# Shaping a minibinder against narwhal Fc receptor-like protein 3

The starting design is a 79-residue minibinder that sits with its fourth strand along a strand edge of the target, Fc receptor-like protein 3 from the narwhal, Monodon monoceros. All structures here are computed, and every verdict on binding comes from a prediction about the interface, not a measurement.

Target sequence: VPVSQPVLTLRAPRAQTVVGDMMELHCEAQRGSPPIWYHFYHEDVSLGSSSSPFGRGASFNLLLTAEHSGNYFCEADNGQGFQRSNTVSLTVRVPVSQPVLTL

Starting binder: MELWEIIAVRREGEKIEESDLENLLEAAGVRVEAKYDERGGAFRVKIWIKNKEEAKEALKLVKEELGEYFDSVRVRLLQ

Binder Val75 makes backbone hydrogen bonds with target Asp44 and Ser46 and rests against Val45. Its neighbor Arg74 lies across target Tyr41, Asp44 and Phe73 and forms a salt bridge with Glu75. From the binder's second helix, Leu59 and Lys63 both meet target Asp44, the lysine through a salt bridge. In a loop, binder Arg39 hydrogen-bonds to the backbone of target Gly79. Every replacement below is in the binder.

## D37A, K52R, K56R and L59I

This mutant ranks level with the start, which remains the best design so far. Binder Arg52 gains contact with target Val45 and a hydrogen bond to the Ser46 backbone. However, binder Ile59 gives up the leucine's contact with target Asp44, and Arg39 loses its bond to target Gly79. Gains and losses may simply cancel.

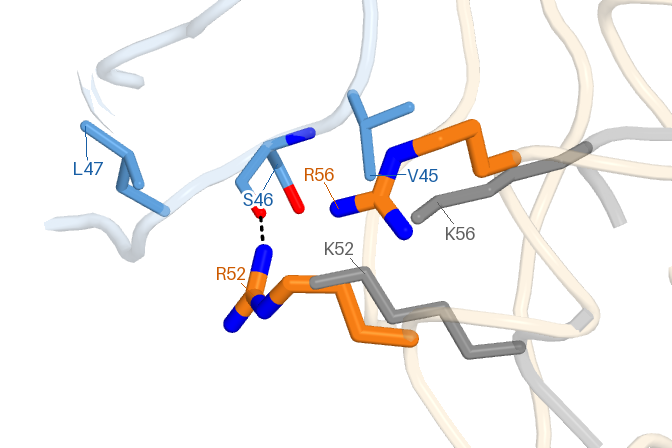
K52R and K56R near target Val45, Ser46 and Leu47, with old side chains in gray, new ones in orange and target residues in blue. Here and below, any dashes link polar atoms that lie close in one sampled model; only those that persist from model to model count as bonds in the text.

## V9Q, D37K, L59F and K63P

These replacements rank far lower, and the model cannot place the binder reliably. Proline at binder position 63 removes the charge that pairs with target Asp44 and may distort the helix. It is a plausible culprit, though it does not come alone.

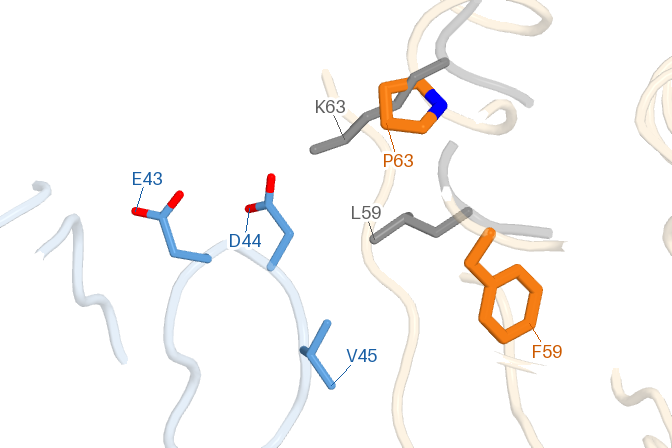
K63P and L59F, overlaid on the earlier pose, beside target Glu43, Asp44 and Val45.

## R44D and L59R

By the model, this mutant is much less likely to bind, and its position on the target is uncertain. Binder Arg44, which grazes target Phe82, becomes acidic, perhaps a poor match for a face bearing Glu75 and Asp77. Binder Leu59, against target Asp44, trades a compact hydrocarbon for a long, charged chain.

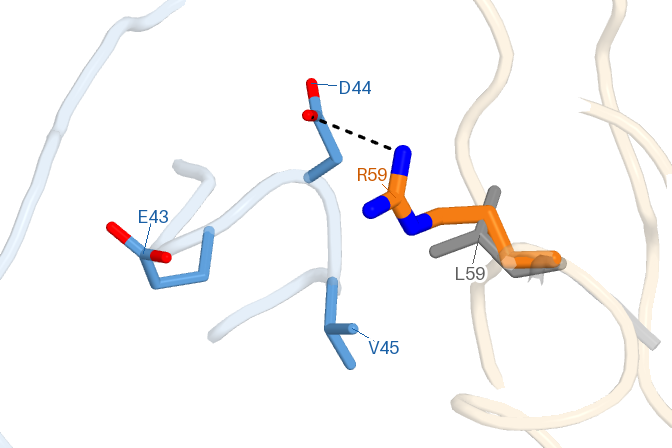
L59R next to target Glu43, Asp44 and Val45.

## R74Y and V75Y

The double tyrosine mutant ranks lower and has no dependable docking. It gives up binder Arg74's salt bridge to target Glu75 and puts a large ring where binder Val75 meets target Val45. This mutant alone cannot tell us which matters.

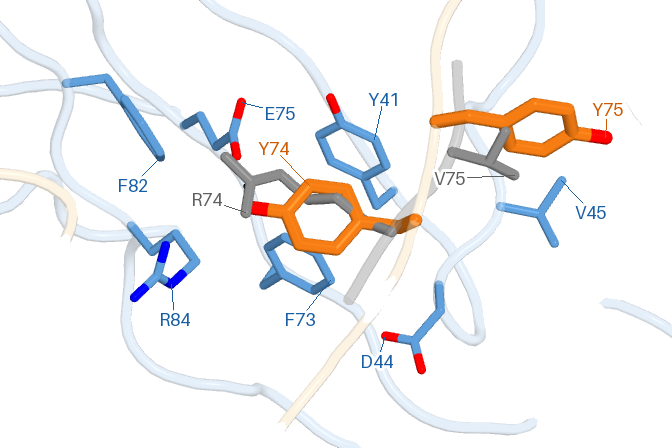
R74Y and V75Y with target Tyr41, Asp44, Val45, Phe73 and Glu75.

## I7W and R39L

A lower rank follows, with the binder's placement unresolved. Leucine cannot supply the side-chain hydrogen bond that binder Arg39 donates to target Gly79. Binder Ile7 has no steady target contact to lose, though tryptophan could crowd its surroundings.

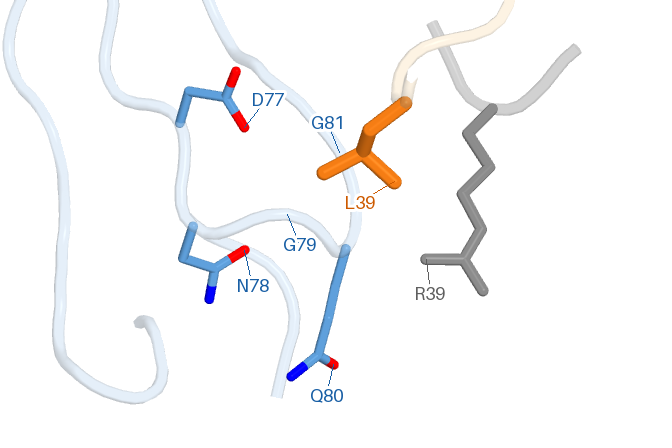
R39L, superimposed on the earlier pose, by the target loop containing Gly79 and Gln80.

## G40S and R74Y

This pair ranks far higher and becomes the best design so far. Binder Tyr74 keeps the arginine's contacts with target Tyr41, Asp44 and Phe73, and now lies against Glu75 and hydrogen-bonds to it. Tyrosine seems well suited here, offering a ring to the aromatic residues and a hydroxyl to the acid.

Binder Ser40 settles against target Phe82, which glycine only brushed. Binder Ile7 also reaches that ring, while Arg76 meets target His39 and Tyr41. The credit cannot be divided, but tyrosine's presence here suggests that V75Y was the liability in the double tyrosine mutant.

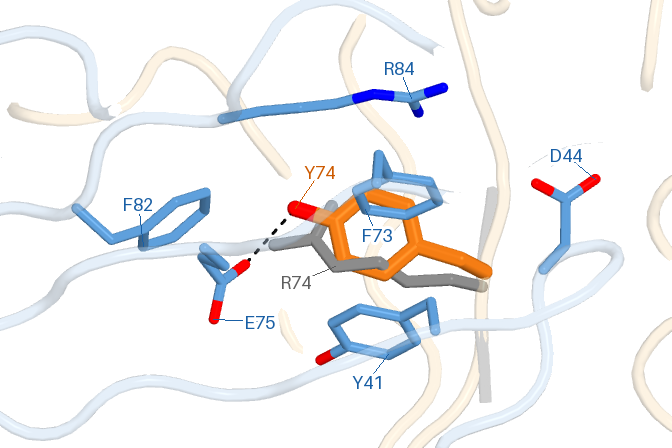
R74Y among target Tyr41, Asp44, Phe73 and Glu75.

## R39H, K63H, Y74F and V75I

The ranking drops sharply, and no trustworthy complex emerges. Binder Phe74 lacks the hydroxyl that bonds to target Glu75. The histidines are shorter and mostly uncharged, so they probably cannot reproduce the bonds to target Gly79 and Asp44.

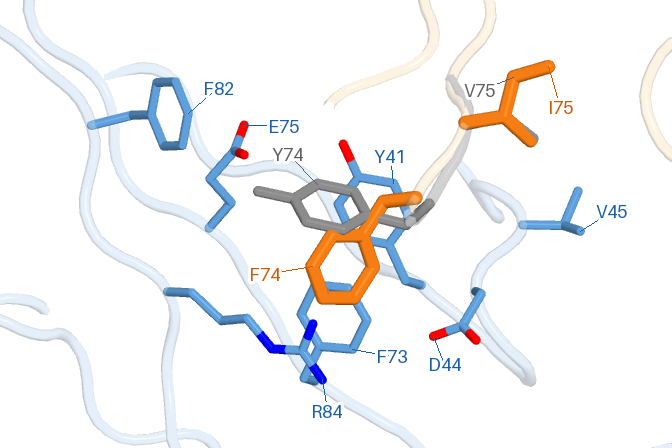
Y74F and V75I, laid onto the earlier pose, near target Tyr41, Val45, Phe73 and Glu75.

## K63N and S72I

The model finds this mutant far less likely to bind and settles on no clear arrangement. Each replacement removes a polar link: binder Lys63's salt bridge with target Asp44, and binder Ser72's hydrogen bond to target Arg84. Either loss could be responsible.

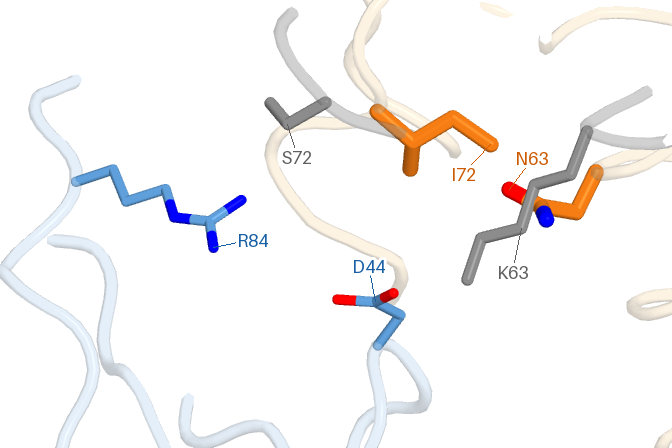
K63N and S72I, overlaid on the earlier pose, with target Asp44 and Arg84.

## V9I and Y36W

These two rank higher and are carried forward. Binder Ile9, one carbon larger than valine, reaches target Phe82, where valine made no steady contact. Binder Ala42 joins it on the ring, and Ser40 gains a hydrogen bond to that residue's backbone, although Arg76 leaves target His39. Binder position 36 has no stable target contact before or after, so a closer fit around Phe82 is the likelier, though unproven, explanation.

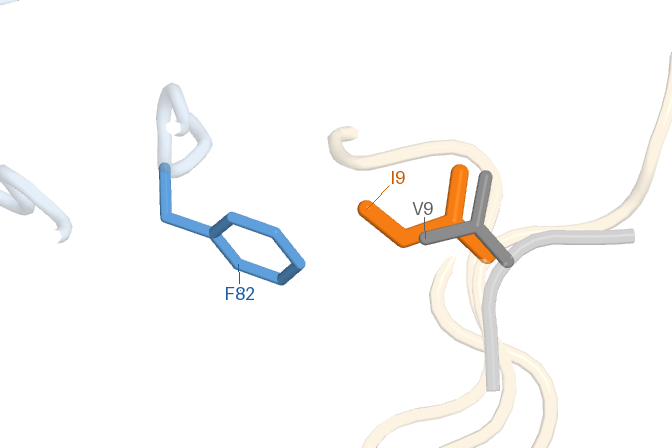
V9I beside target Phe82.

## E5M, R10L, E17M and K52I

Ranking higher, this mutant takes over as the best design so far. Binder Lys52 only skimmed target Val45 and Ser46, whereas Ile52 sits against Val45, a natural pairing of branched hydrocarbons. Binder Arg76 also regains target His39. The other replacements make no steady target contact, so contacts do not explain any share they have in the gain.

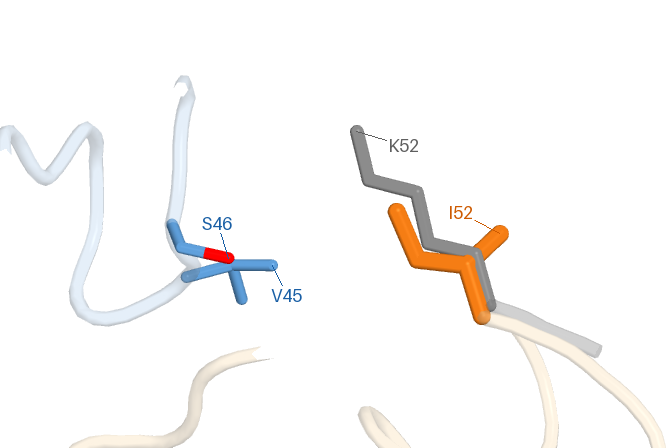
K52I next to target Val45 and Ser46.

## A42M and V75M

The methionine pair ranks far lower. Binder Met75 keeps the backbone bonds and the contact with target Val45, and Met42 still touches target Phe82. However, binder Ile7 and Ile9 both leave Phe82, and Ile9 leaves target Arg84. The longer side chains may push these neighbors away, so intact contacts at the replaced positions can hide losses nearby.

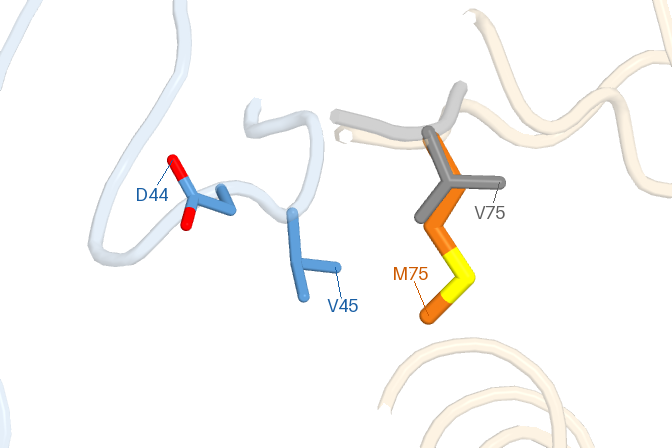
V75M beside target Asp44 and Val45.

## L59G and Y74A

By the model, binding becomes much less likely with this pair. Binder Ala74 still touches target Tyr41 and Asp44 but no longer reaches Phe73 or Glu75, and binder Gly59 loses contact with Asp44. Farther off, the hold of binder Ile9 and Ser40 on target Phe82 loosens. New contacts from binder Arg76 to target His39 and Ser46 evidently do not compensate.

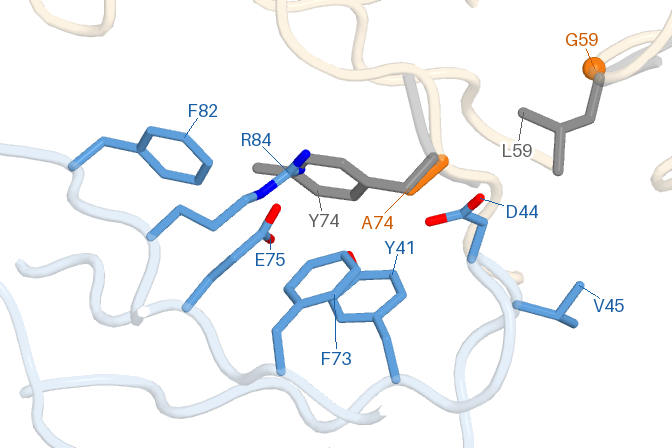
Y74A and L59G with target Tyr41, Asp44, Phe73 and Glu75.

## D37I, R39N, K63H and V75N

This combination falls far down the ranking, with no well-defined complex. Asparagine at binder position 75 sets a polar group against target Val45 and favors strands less than valine does. The binder also loses the long, basic side chains that reach target Gly79 and Asp44.

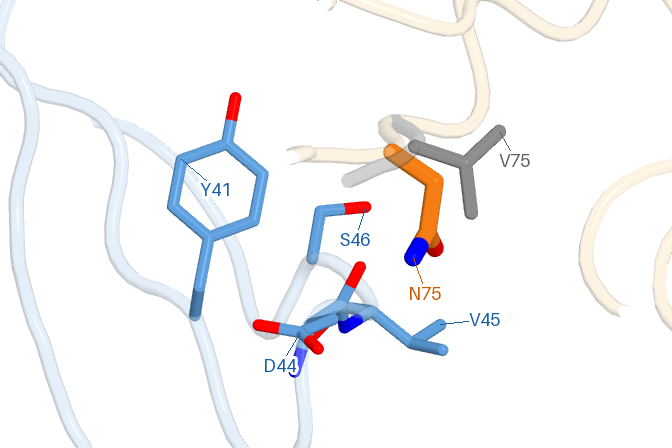
V75N, superimposed on the earlier pose, near target Asp44, Val45 and Ser46.

## R39T and V75Y

The result is a much lower rank and an uncertain binding position. Threonine is probably too short to replace binder Arg39 against target Gly79 and Gln80. Tyrosine at binder position 75 again accompanies a decline, consistent with limited room by target Val45, although it is never tested alone.

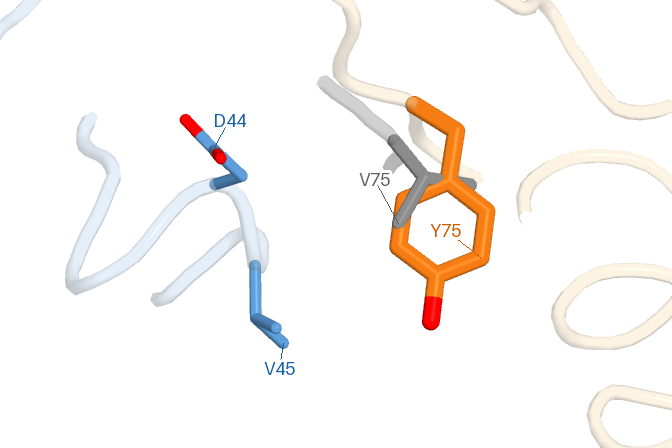
V75Y next to target Asp44 and Val45.

## I7E and I52V

This mutant is predicted to be far less likely to bind, and its docking is unreliable. Binder Glu7 brings negative charge to a spot that touches target Phe82 and lies near the acidic Glu75. Binder Val52 shortens the side chain that meets target Val45. Both may weaken hydrophobic contact.

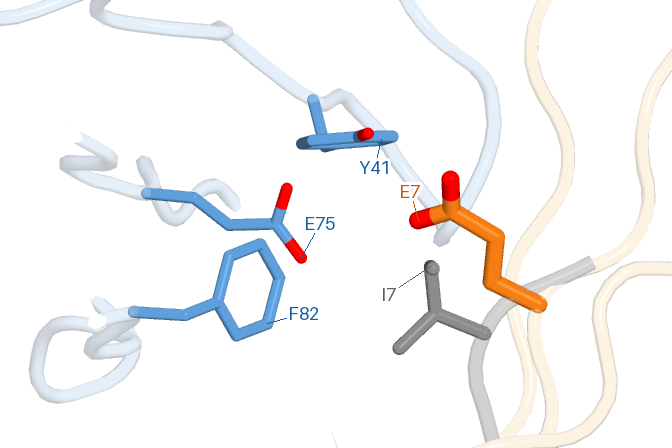
I7E near target Tyr41, Glu75 and Phe82.

## A42I, K63R, Y74I and R76V

Together these rank far lower, leaving the model unsure where the binder sits. Binder Tyr74 and Arg76 both bond to target Glu75, and Arg76 also bonds to Tyr41. Isoleucine and valine suit a strand, but their side chains can make none of these bonds. The effects of A42I and K63R cannot be separated out.

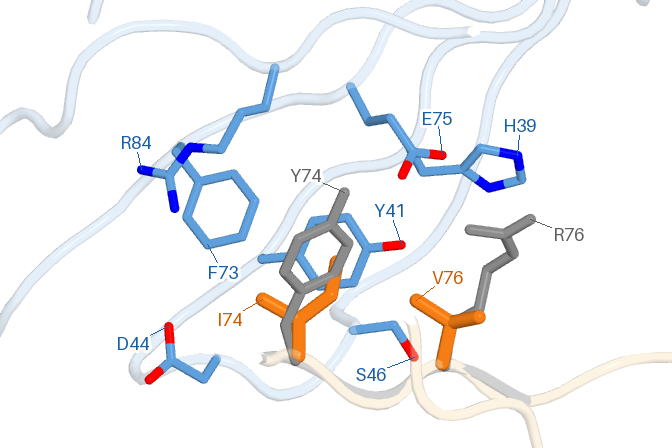
Y74I and R76V, laid onto the earlier pose, with target His39, Tyr41, Phe73 and Glu75.

## K56F and R76Q

Here the model rates binding as much less likely and offers no firm placement. Glutamine at binder position 76 can hydrogen-bond but cannot keep the salt bridge with target Glu75. Phenylalanine may also be too bulky where binder Lys56 leans on target Val45.

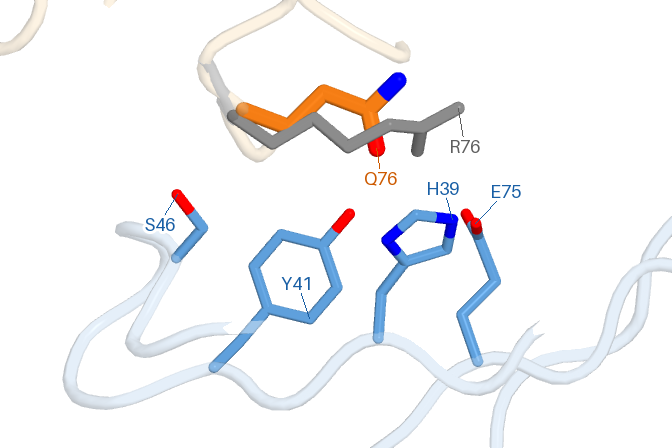
R76Q, overlaid on the earlier pose, near target His39, Tyr41, Ser46 and Glu75.

## I7Q, I52L, L59K and L77I

This mutant ranks lower. Binder Gln7 and Lys59 keep their predecessors' contacts and add hydrogen bonds to target Glu75 and the Glu43 backbone, respectively. Yet binder Leu52 only grazes target Val45, and Ile77 loses the backbone bond to target Ser46. Binder Lys63 and Tyr74 also sit less snugly on target Asp44 and Glu75. The added bonds apparently do not repay the looser fit.

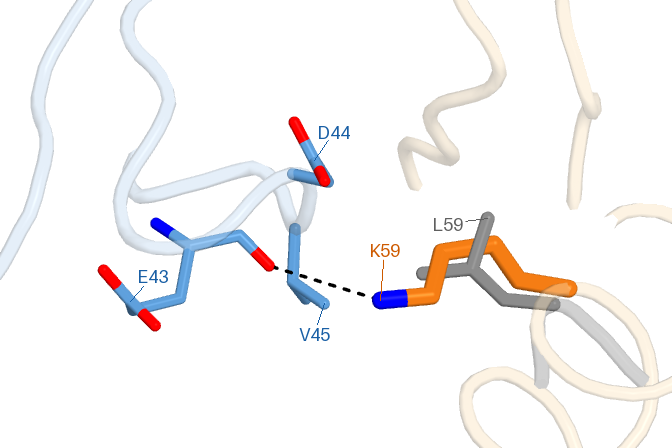
L59K beside target Glu43, Asp44 and Val45.

## What this target asks of a binder

The best design overall carries E5M, V9I, R10L, E17M, Y36W, G40S, K52I and R74Y. It ranks far higher than the start, and its interface is predicted with confidence.

Final binder: MELWMIIAILREGEKIMESDLENLLEAAGVRVEAKWDERSGAFRVKIWIKNIEEAKEALKLVKEELGEYFDSVYVRLLQ

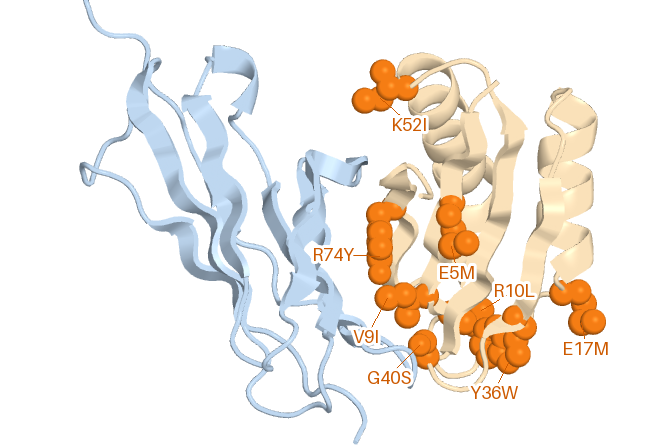
The final complex, with the target in pale blue, the binder in pale orange and side chains that differ from the start as orange spheres.

The predictions favor a binder strand paired with the target's edge, with Val75 and Leu77 making backbone bonds to target Asp44 and Ser46. On that strand they favor a hydroxyl-bearing ring at position 74 and arginine at 76, both engaging target Tyr41 and Glu75.

Around target Phe82, the favored binder offers isoleucines at 7 and 9 and small residues at 40 and 42. Its helix presents Ile52 and Lys56 to target Val45, and Leu59 and Lys63 to target Asp44. Further polar links run from binder Arg39, Arg44 and Ser72 to target Gly79, Asp77 and Arg84, respectively.

The predictions disfavor mutants that enlarge binder position 42 or 75, strip the polar groups from 74 or 76, replace Arg39 or Lys63, or put acids at 7 or 44. Because replacements always come in groups, these preferences are inferences about combinations, and actual binding remains untested.